# Binder variants against a conserved protein from Methanobacteriaceae

Target, a conserved protein from Methanobacteriaceae: MYSKILLPTDGSKQANKAAEHAIWIARESGAEIIALTVMETSSLVGLPADDLIIRLREMLEEEASRSLEAVKKLVEESGADIKLTVRTDEGSPAEAILRTVEKEGVDLVVMGTSGKHGLDRFLLGSVAEKVVRSAGCPVLVVH

Starting binder: SEEEERMKEELIEEFLDEFEEVVEEGGDKDLEKLYEEAKASLDFAYENGFPLKMMKLMAKVFTEMVFEIQERDGLPQSKELLKYLN

In silico complex, binder last:
């Protein structure tokens, strides 16, 4: 049924749970996975210290690399023969996800939520809400 | 959220208080300048709604800069700031 799954990740526990679901679906369907991490560089606009901005960008790049490596490890540990492509983008996570769905012909998005523990299990995070509202394909939100 | 906003305020207060103590103990002009930059940057980030995650990264960056100055200038590392490297 599915041929190309988009898996946004920020390296969080919730994102890793979503990755496990995406891997299971890919194993059963033969779909490939695109793991996408987004560096939230919009927050850097207007900071009053150039050296701070440079170092923050470097840290965001390192964090993005670690997030993608975590997905690679989960795919490897699954033992499944899954084609995994990793992507890094910048800016707003929701917009980057939506662009990737369109550009890559994604037919399923599997993503976590960024809510708080406990009561947040009933709340859809702002990124997931925007993606569910606007994506041109099914979206699986993992709590 | 209200909890996230409270956490931001606690981060700023705690980090800047501990950093100010480092400046007072060291007497290093570059540490004094860095403290003022950290205060301005964190206040700017708070006023402009930066995510808590980003503000934690800012504290980490400033801590690394403190340790770089201390190493360069032969000052002891301020271990009270180590918690911000996580």
């Amino acid at each position: 049924m599915y041929s190309k799954i988009l898996l946004p990740t920020d390296g969080s526990k919730q994102a890793n749970k979503a990755a496990e679901h995406a891997i299971w679906i890919a194993r059963e369907s033969g779909a490939e996975i695109i793991a996408l991490t987004v560096m939230e560089t919009s927050s850097l606009v207007g900071l009053p210290a150039d050296d701070l901005i440079i170092r923050l960008r470097e840290m965001l790049e390192e964090e993005a690399s670690r997030s993608l490596e975590a997905v690679k490890k989960l795919v490897e540990e699954s033992g499944a023969d899954i084609k995994l492509t990793v992507r890094t983008d910048e800016g707003s996570p929701a917009e980057a996800i939506l662009r990737t769905v369109e550009k890559e012909g994604v037919d399923l998005v599997v993503m976590g939520t960024s809510g708080k523990h406990g009561l947040d299990r009933f709340l859809l995070g702002s990124v997931a809400e925007k993606v569910v509202r606007s994506a041109g394909c099914p979206v699986l939100v993992v709590h | 959220s209200e909890e996230e906003e409270r956490m931001k305020e606690e981060l700023i207060e705690e980090f800047l208080d501990e950093f100010e103590e480092v400046v007072e103990e060291g007497g290093d002009k570059d540490l004094e300048k860095l403290y003022e930059e950290a205060k301005a940057s964190l206040d700017f980030a708070y006023e402009n709604g930066f995510p808590l995650k980003m503000m934690k990264l800012m504290a980490k960056v400033f801590t690394e800069m403190v340790f770089e100055i201390q190493e360069r200038d032969g000052l002891p590392q301020s271990k009270e700031l180590l918690k911000y490297l996580n």

All structures and outcomes below were predicted computationally, not measured, and real binding may differ.

## 1. Candidate L57K

The complex bearing L57K was predicted to be far looser than that of the starting binder, which remained the working design. Binder Leu57, in helix 3, had only grazed target Leu56, Met59, Leu60 and Glu63. The lysine variant could not be placed reliably, so no contacts were available to explain the loss.

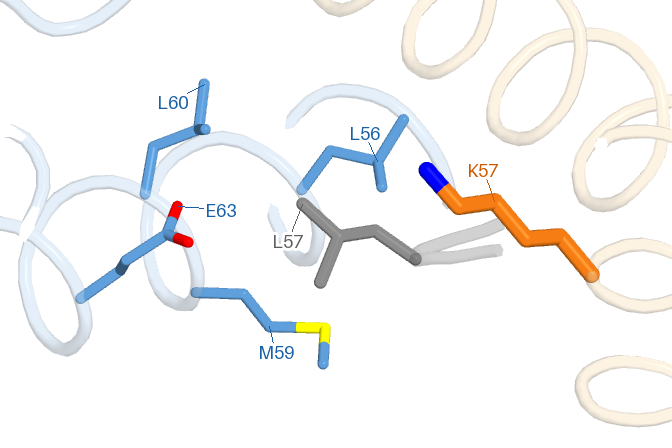
L57K overlaid on the starting pose, with the old side chain gray, the new one orange and target Leu56, Met59, Leu60 and Glu63 blue. Dashes in these pictures mark polar contacts in a single prediction; the description keeps to bonds found in a majority of the models.

## 2. Candidate K53H

Following K53H, the target was expected to be bound better, and the mutation was carried forward. This helix 3 position exchanged a salt bridge with target Glu63 for packing against target His117, while binder Met54 lost contact with target Leu44 and Leu56. The compact, polar ring may have suited the site better than a long, flexible lysine.

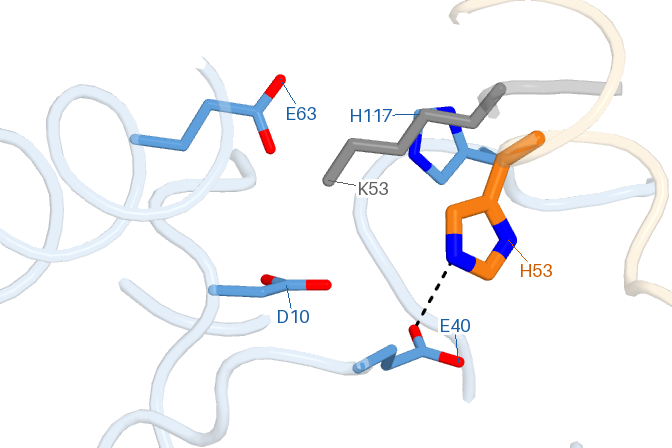
K53H with target Asp10, Glu40, Glu63 and His117.

## 3. Candidate L57K

With L57K added to the His53 working design, predicted affinity decreased sharply, and the mutation was set aside. Leucine had again lain at the fringe of target Leu56, Met59, Leu60 and Glu63, whereas lysine yielded no dependable model of the complex.

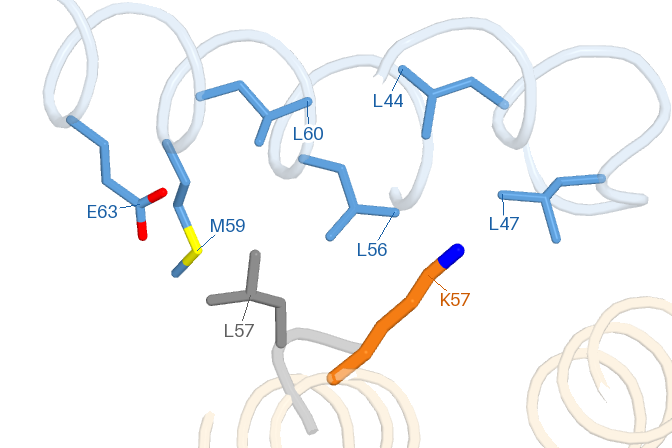
L57K overlaid on the earlier pose, with target Leu44, Leu47, Leu56, Met59, Leu60 and Glu63.

## 4. Candidate R6Y

R6Y rendered the binder neither more nor less potent in the prediction and was not kept. Neither side chain at this helix 1 position held a lasting contact with the target. Binder His53 lost its packing against target His117, without evident cost.

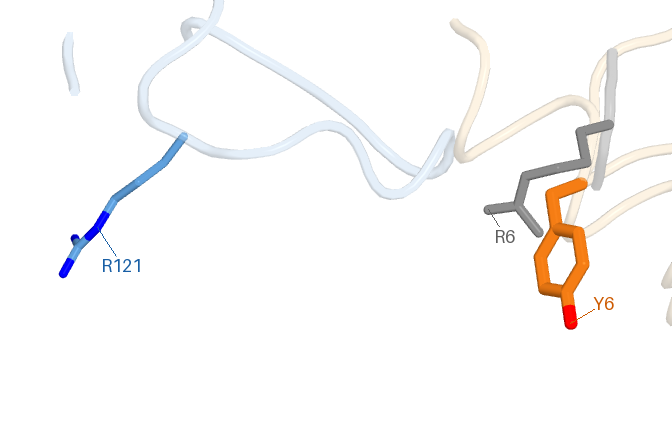
R6Y with target Arg121.

## 5. Candidate E32A

The modelled E32A complex was about as tight as that of the working design, which stayed unchanged. Neither glutamate nor alanine at this helix 2 position engaged the target consistently, suggesting that the charge mattered little.

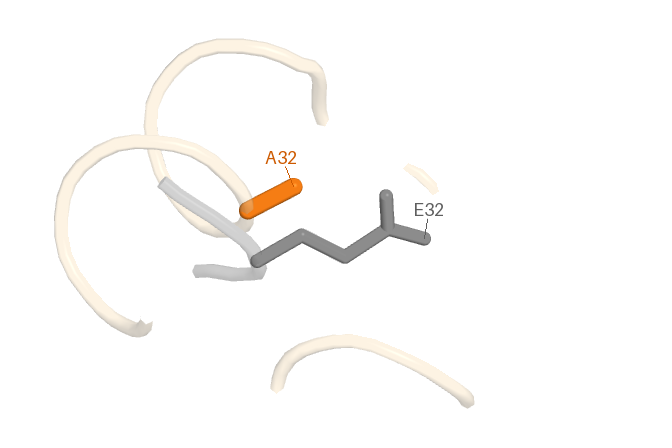
E32A, with no target residue near enough to draw.

## 6. Candidate E3W

After E3W, the target was expected to be bound about as well as before, and the mutation was not adopted. Despite its large aromatic surface, tryptophan in helix 1 found no stable partner on the target, like the glutamate it replaced.

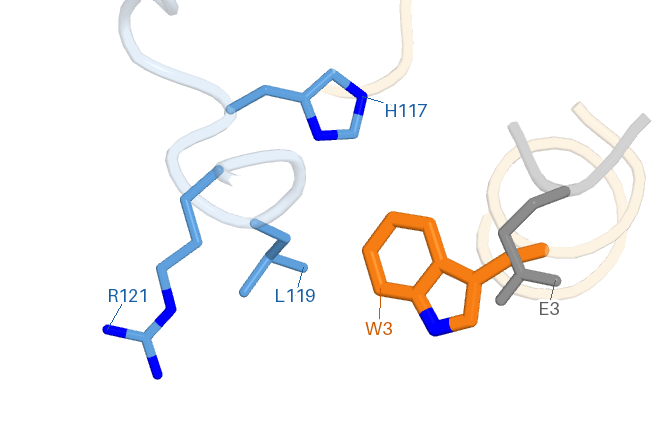
E3W with target His117, Leu119 and Arg121.

## 7. Candidate H53L

Computed affinity decreased following H53L, so histidine was retained. Leucine still rested against target His117, but the binder shifted and helix 3 lost three contacts: Met54 with target Leu60, Met58 with target Leu56, and Lys60 with target Met59. Histidine's flat shape or polarity may have helped to seat the helix.

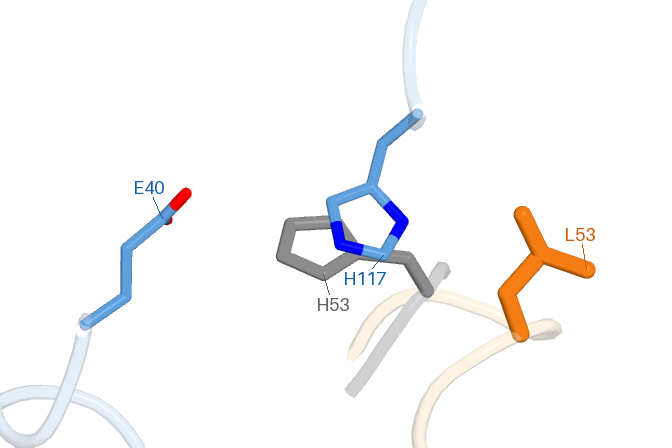
H53L with target Glu40 and His117.

## 8. Candidate F50S

F50S was predicted to make the binder more potent and joined the working design. Binder Phe50, in the loop before helix 3, had lain against target Ser43 and Leu47; serine only brushed Ser43. Binder His53 gained a hydrogen bond to target Glu63 and packing against target Lys116. Removing the bulky ring perhaps let the adjoining helix settle more favorably.

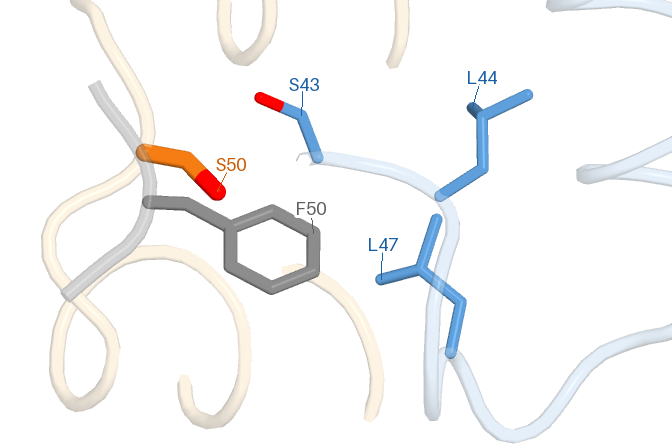
F50S with target Ser43, Leu44 and Leu47.

## 9. Candidate L57K

The complex bearing L57K was predicted to be tighter than that of the F50S/K53H working design, and the mutation was kept. Where leucine had made only marginal contact, binder Lys57 lay along target Met59 and Leu60 and formed a salt bridge with target Glu63, suiting both its hydrocarbon stem and its charged tip. Binder His53 traded target Glu63 and Lys116 for a hydrogen bond to target Glu40, and binder Val61 lost target Met59.

This candidate differed from candidate 3 only by F50S, so the benefit of lysine depended on that mutation. The smaller loop residue may have permitted a seating of helix 3 in which the charge could reach its partner.

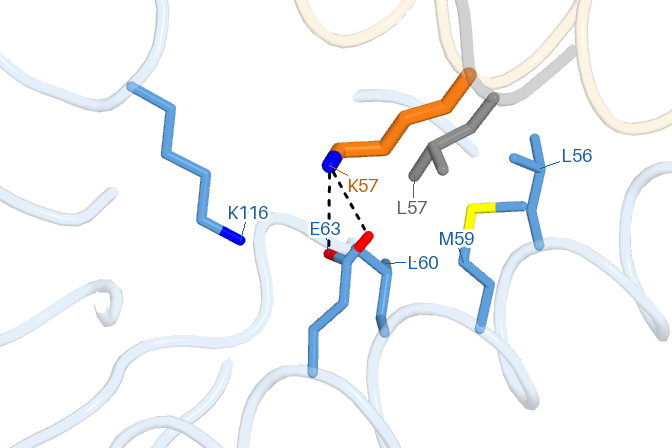
L57K with target Leu56, Met59, Leu60, Glu63 and Lys116.

## 10. Candidate V61D

Following V61D, the target was expected to be bound far worse, and valine stayed. Binder Val61, in helix 3, had nestled among target Leu52, Arg55 and Leu56; aspartate gave no trustworthy binding arrangement. Burying a carboxylate between leucines probably cost more than the nearby arginine could repay.

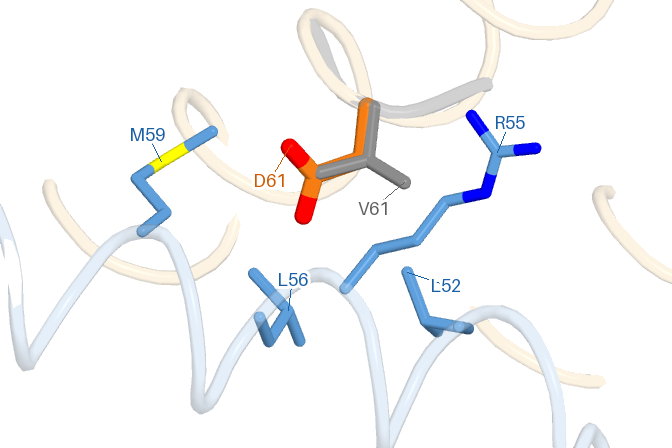
V61D overlaid on the earlier pose, with target Leu52, Arg55, Leu56 and Met59.

## 11. Candidate A40L

Predicted affinity fell steeply with A40L, which was discarded. Binder Ala40, in helix 2, had lightly touched target Pro48, and the leucine variant could not be positioned with confidence. The larger side chain may have lacked room.

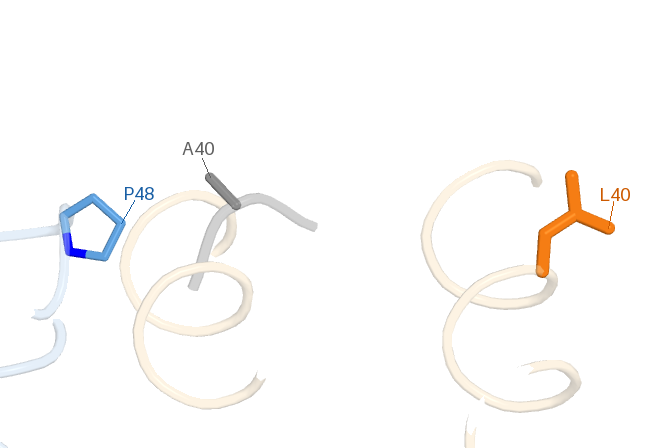
A40L overlaid on the earlier pose, with target Pro48.

## 12. Candidate P51I

P51I rendered the modelled binder less potent and was dropped. The loop proline had skimmed target Glu40 and Ser43, and isoleucine skimmed only Glu40. Binder His53 regained target Lys116 but lost its hydrogen bond to Glu40, suggesting that proline's rigidity had helped to orient it.

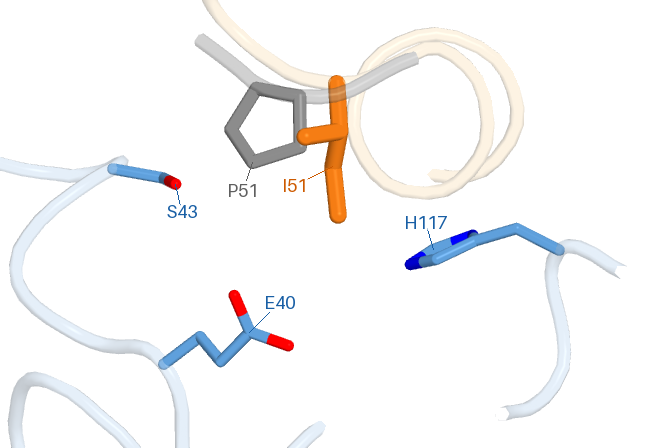
P51I with target Glu40, Ser43 and His117.

## 13. Candidate L42F

The L42F complex was predicted to be much looser, leaving the working design unchanged. Binder Leu42, in helix 2, had no persistent target contact, and the variant had no reliable placement. The contacts did not explain this result, although phenylalanine might have disturbed the binder's own packing.

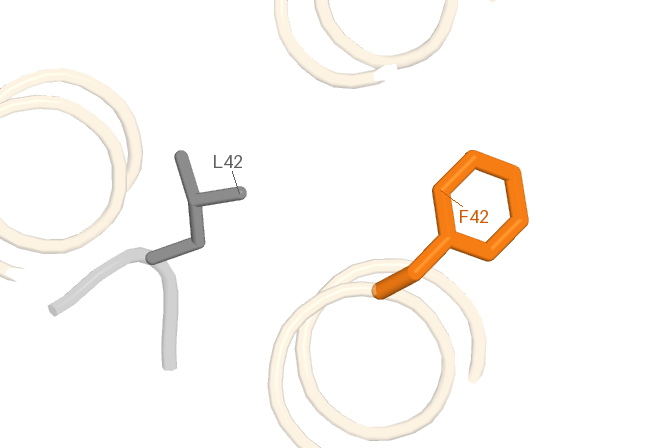
L42F overlaid on the earlier pose, with no target residue near enough to draw.

## 14. Candidate E4Y

With E4Y, the target was expected to be bound about as well as by the working design, and glutamate was retained. Tyrosine turned a glancing contact between helix 1 and target Leu119 into fuller packing, which was perhaps too peripheral to matter.

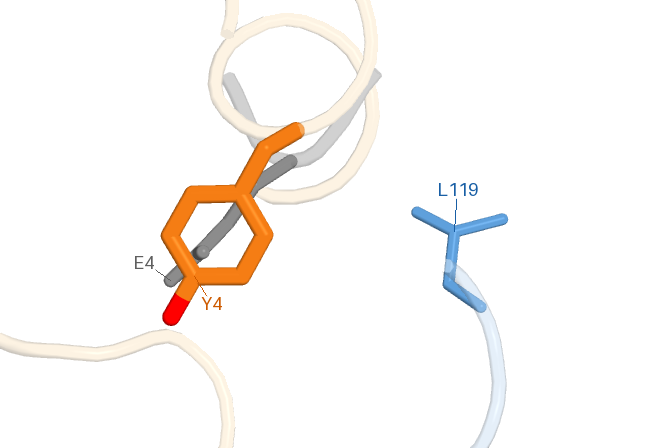
E4Y with target Leu119.

## 15. Candidate F44E

Computed affinity was roughly maintained following F44E, which was not carried forward. Binder Phe44, in helix 2, had covered target Gly46, Leu47 and Pro48, whereas glutamate kept only Leu47. Broad aromatic contact with this target loop therefore appeared dispensable.

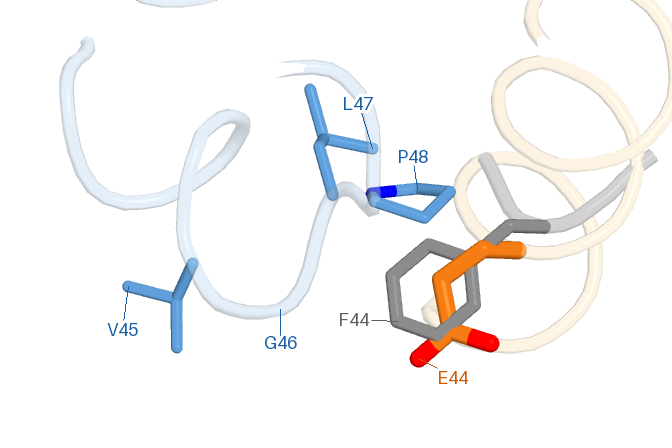
F44E with target Val45, Gly46, Leu47 and Pro48.

## 16. Candidate F62Y

F62Y was predicted to render the binder far less potent and was rejected. Binder Phe62, in helix 3, had pressed against target Leu52, while tyrosine left the binding geometry uncertain. The added hydroxyl may have been forced into a snug, nonpolar space without a hydrogen-bonding partner.

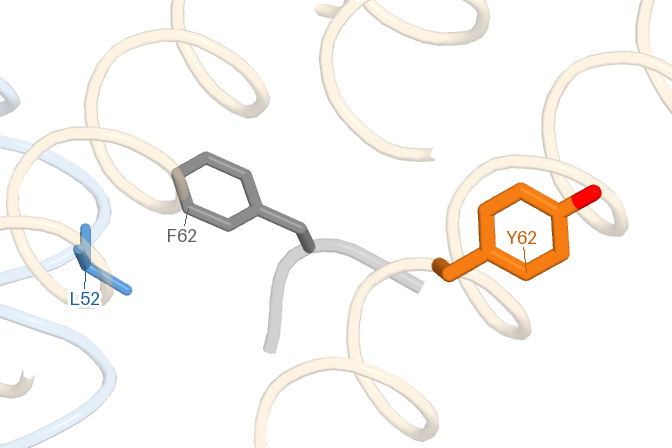
F62Y overlaid on the earlier pose, with target Leu52.

## 17. Candidate M58I

The modelled M58I complex was about as tight as that of the working design, so methionine stayed. At this helix 3 position, isoleucine preserved contact with target Leu47 and Leu52 but lost Leu56. A branched hydrophobic side chain apparently covered enough of the patch.

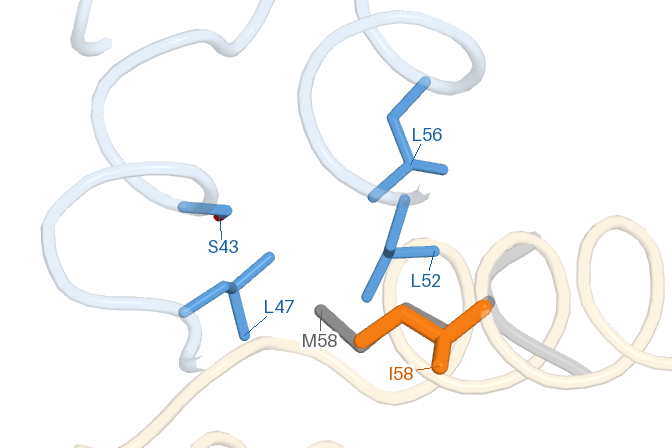
M58I with target Ser43, Leu47, Leu52 and Leu56.

## 18. Candidate K57R

Following K57R, the target was expected to be bound far worse, and lysine was retained. Binder Lys57 had combined packing against target Met59 and Leu60 with a salt bridge to target Glu63; arginine produced no credible placement. Positive charge alone was apparently insufficient, and the broader guanidinium group may have fitted poorly.

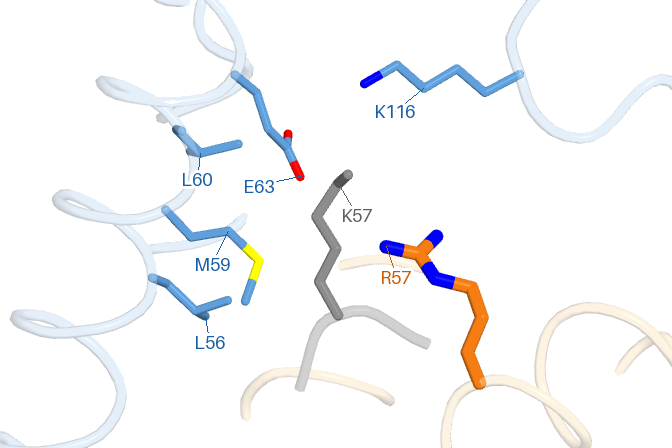
K57R overlaid on the earlier pose, with target Leu56, Met59, Leu60, Glu63 and Lys116.

## Final design and target preferences

The best design overall was candidate 9, F50S/K53H/L57K. It was predicted to bind far better than the starting binder, and its interface was modelled with confidence.

Final binder: SEEEERMKEELIEEFLDEFEEVVEEGGDKDLEKLYEEAKASLDFAYENGSPLHMMKKMAKVFTEMVFEIQERDGLPQSKELLKYLN

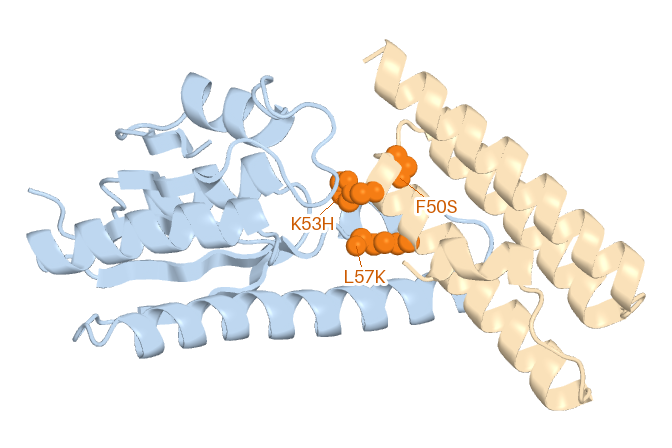
The whole final complex, with the target pale blue, the binder pale orange and the side chains changed by F50S/K53H/L57K as orange spheres.

The predictions favored an interface carried by binder helix 3, with hydrophobic side chains at positions 54, 58, 61 and 62 covering target Leu47, Leu52, Leu56 and Leu60. Methionine and isoleucine served similarly at 58. Binder Lys60 against target Met59, Met65 against target Asp51 and Arg55, and Glu68 paired with target Arg55 extended this face, although these three, like Met54, were never varied.

Beside that patch, the predictions favored histidine at binder position 53, facing target Glu40 and His117, and lysine at 57, facing target Glu63. The lysine helped only once serine had replaced phenylalanine at 50, and proline was preferred to isoleucine at 51.

The models argued against aspartate at binder position 61, tyrosine at 62, arginine at 57, leucine at 53, and the bulkier residues tried at 40 and 42. Aromatic side chains added near the start of helix 1 brought no predicted gain.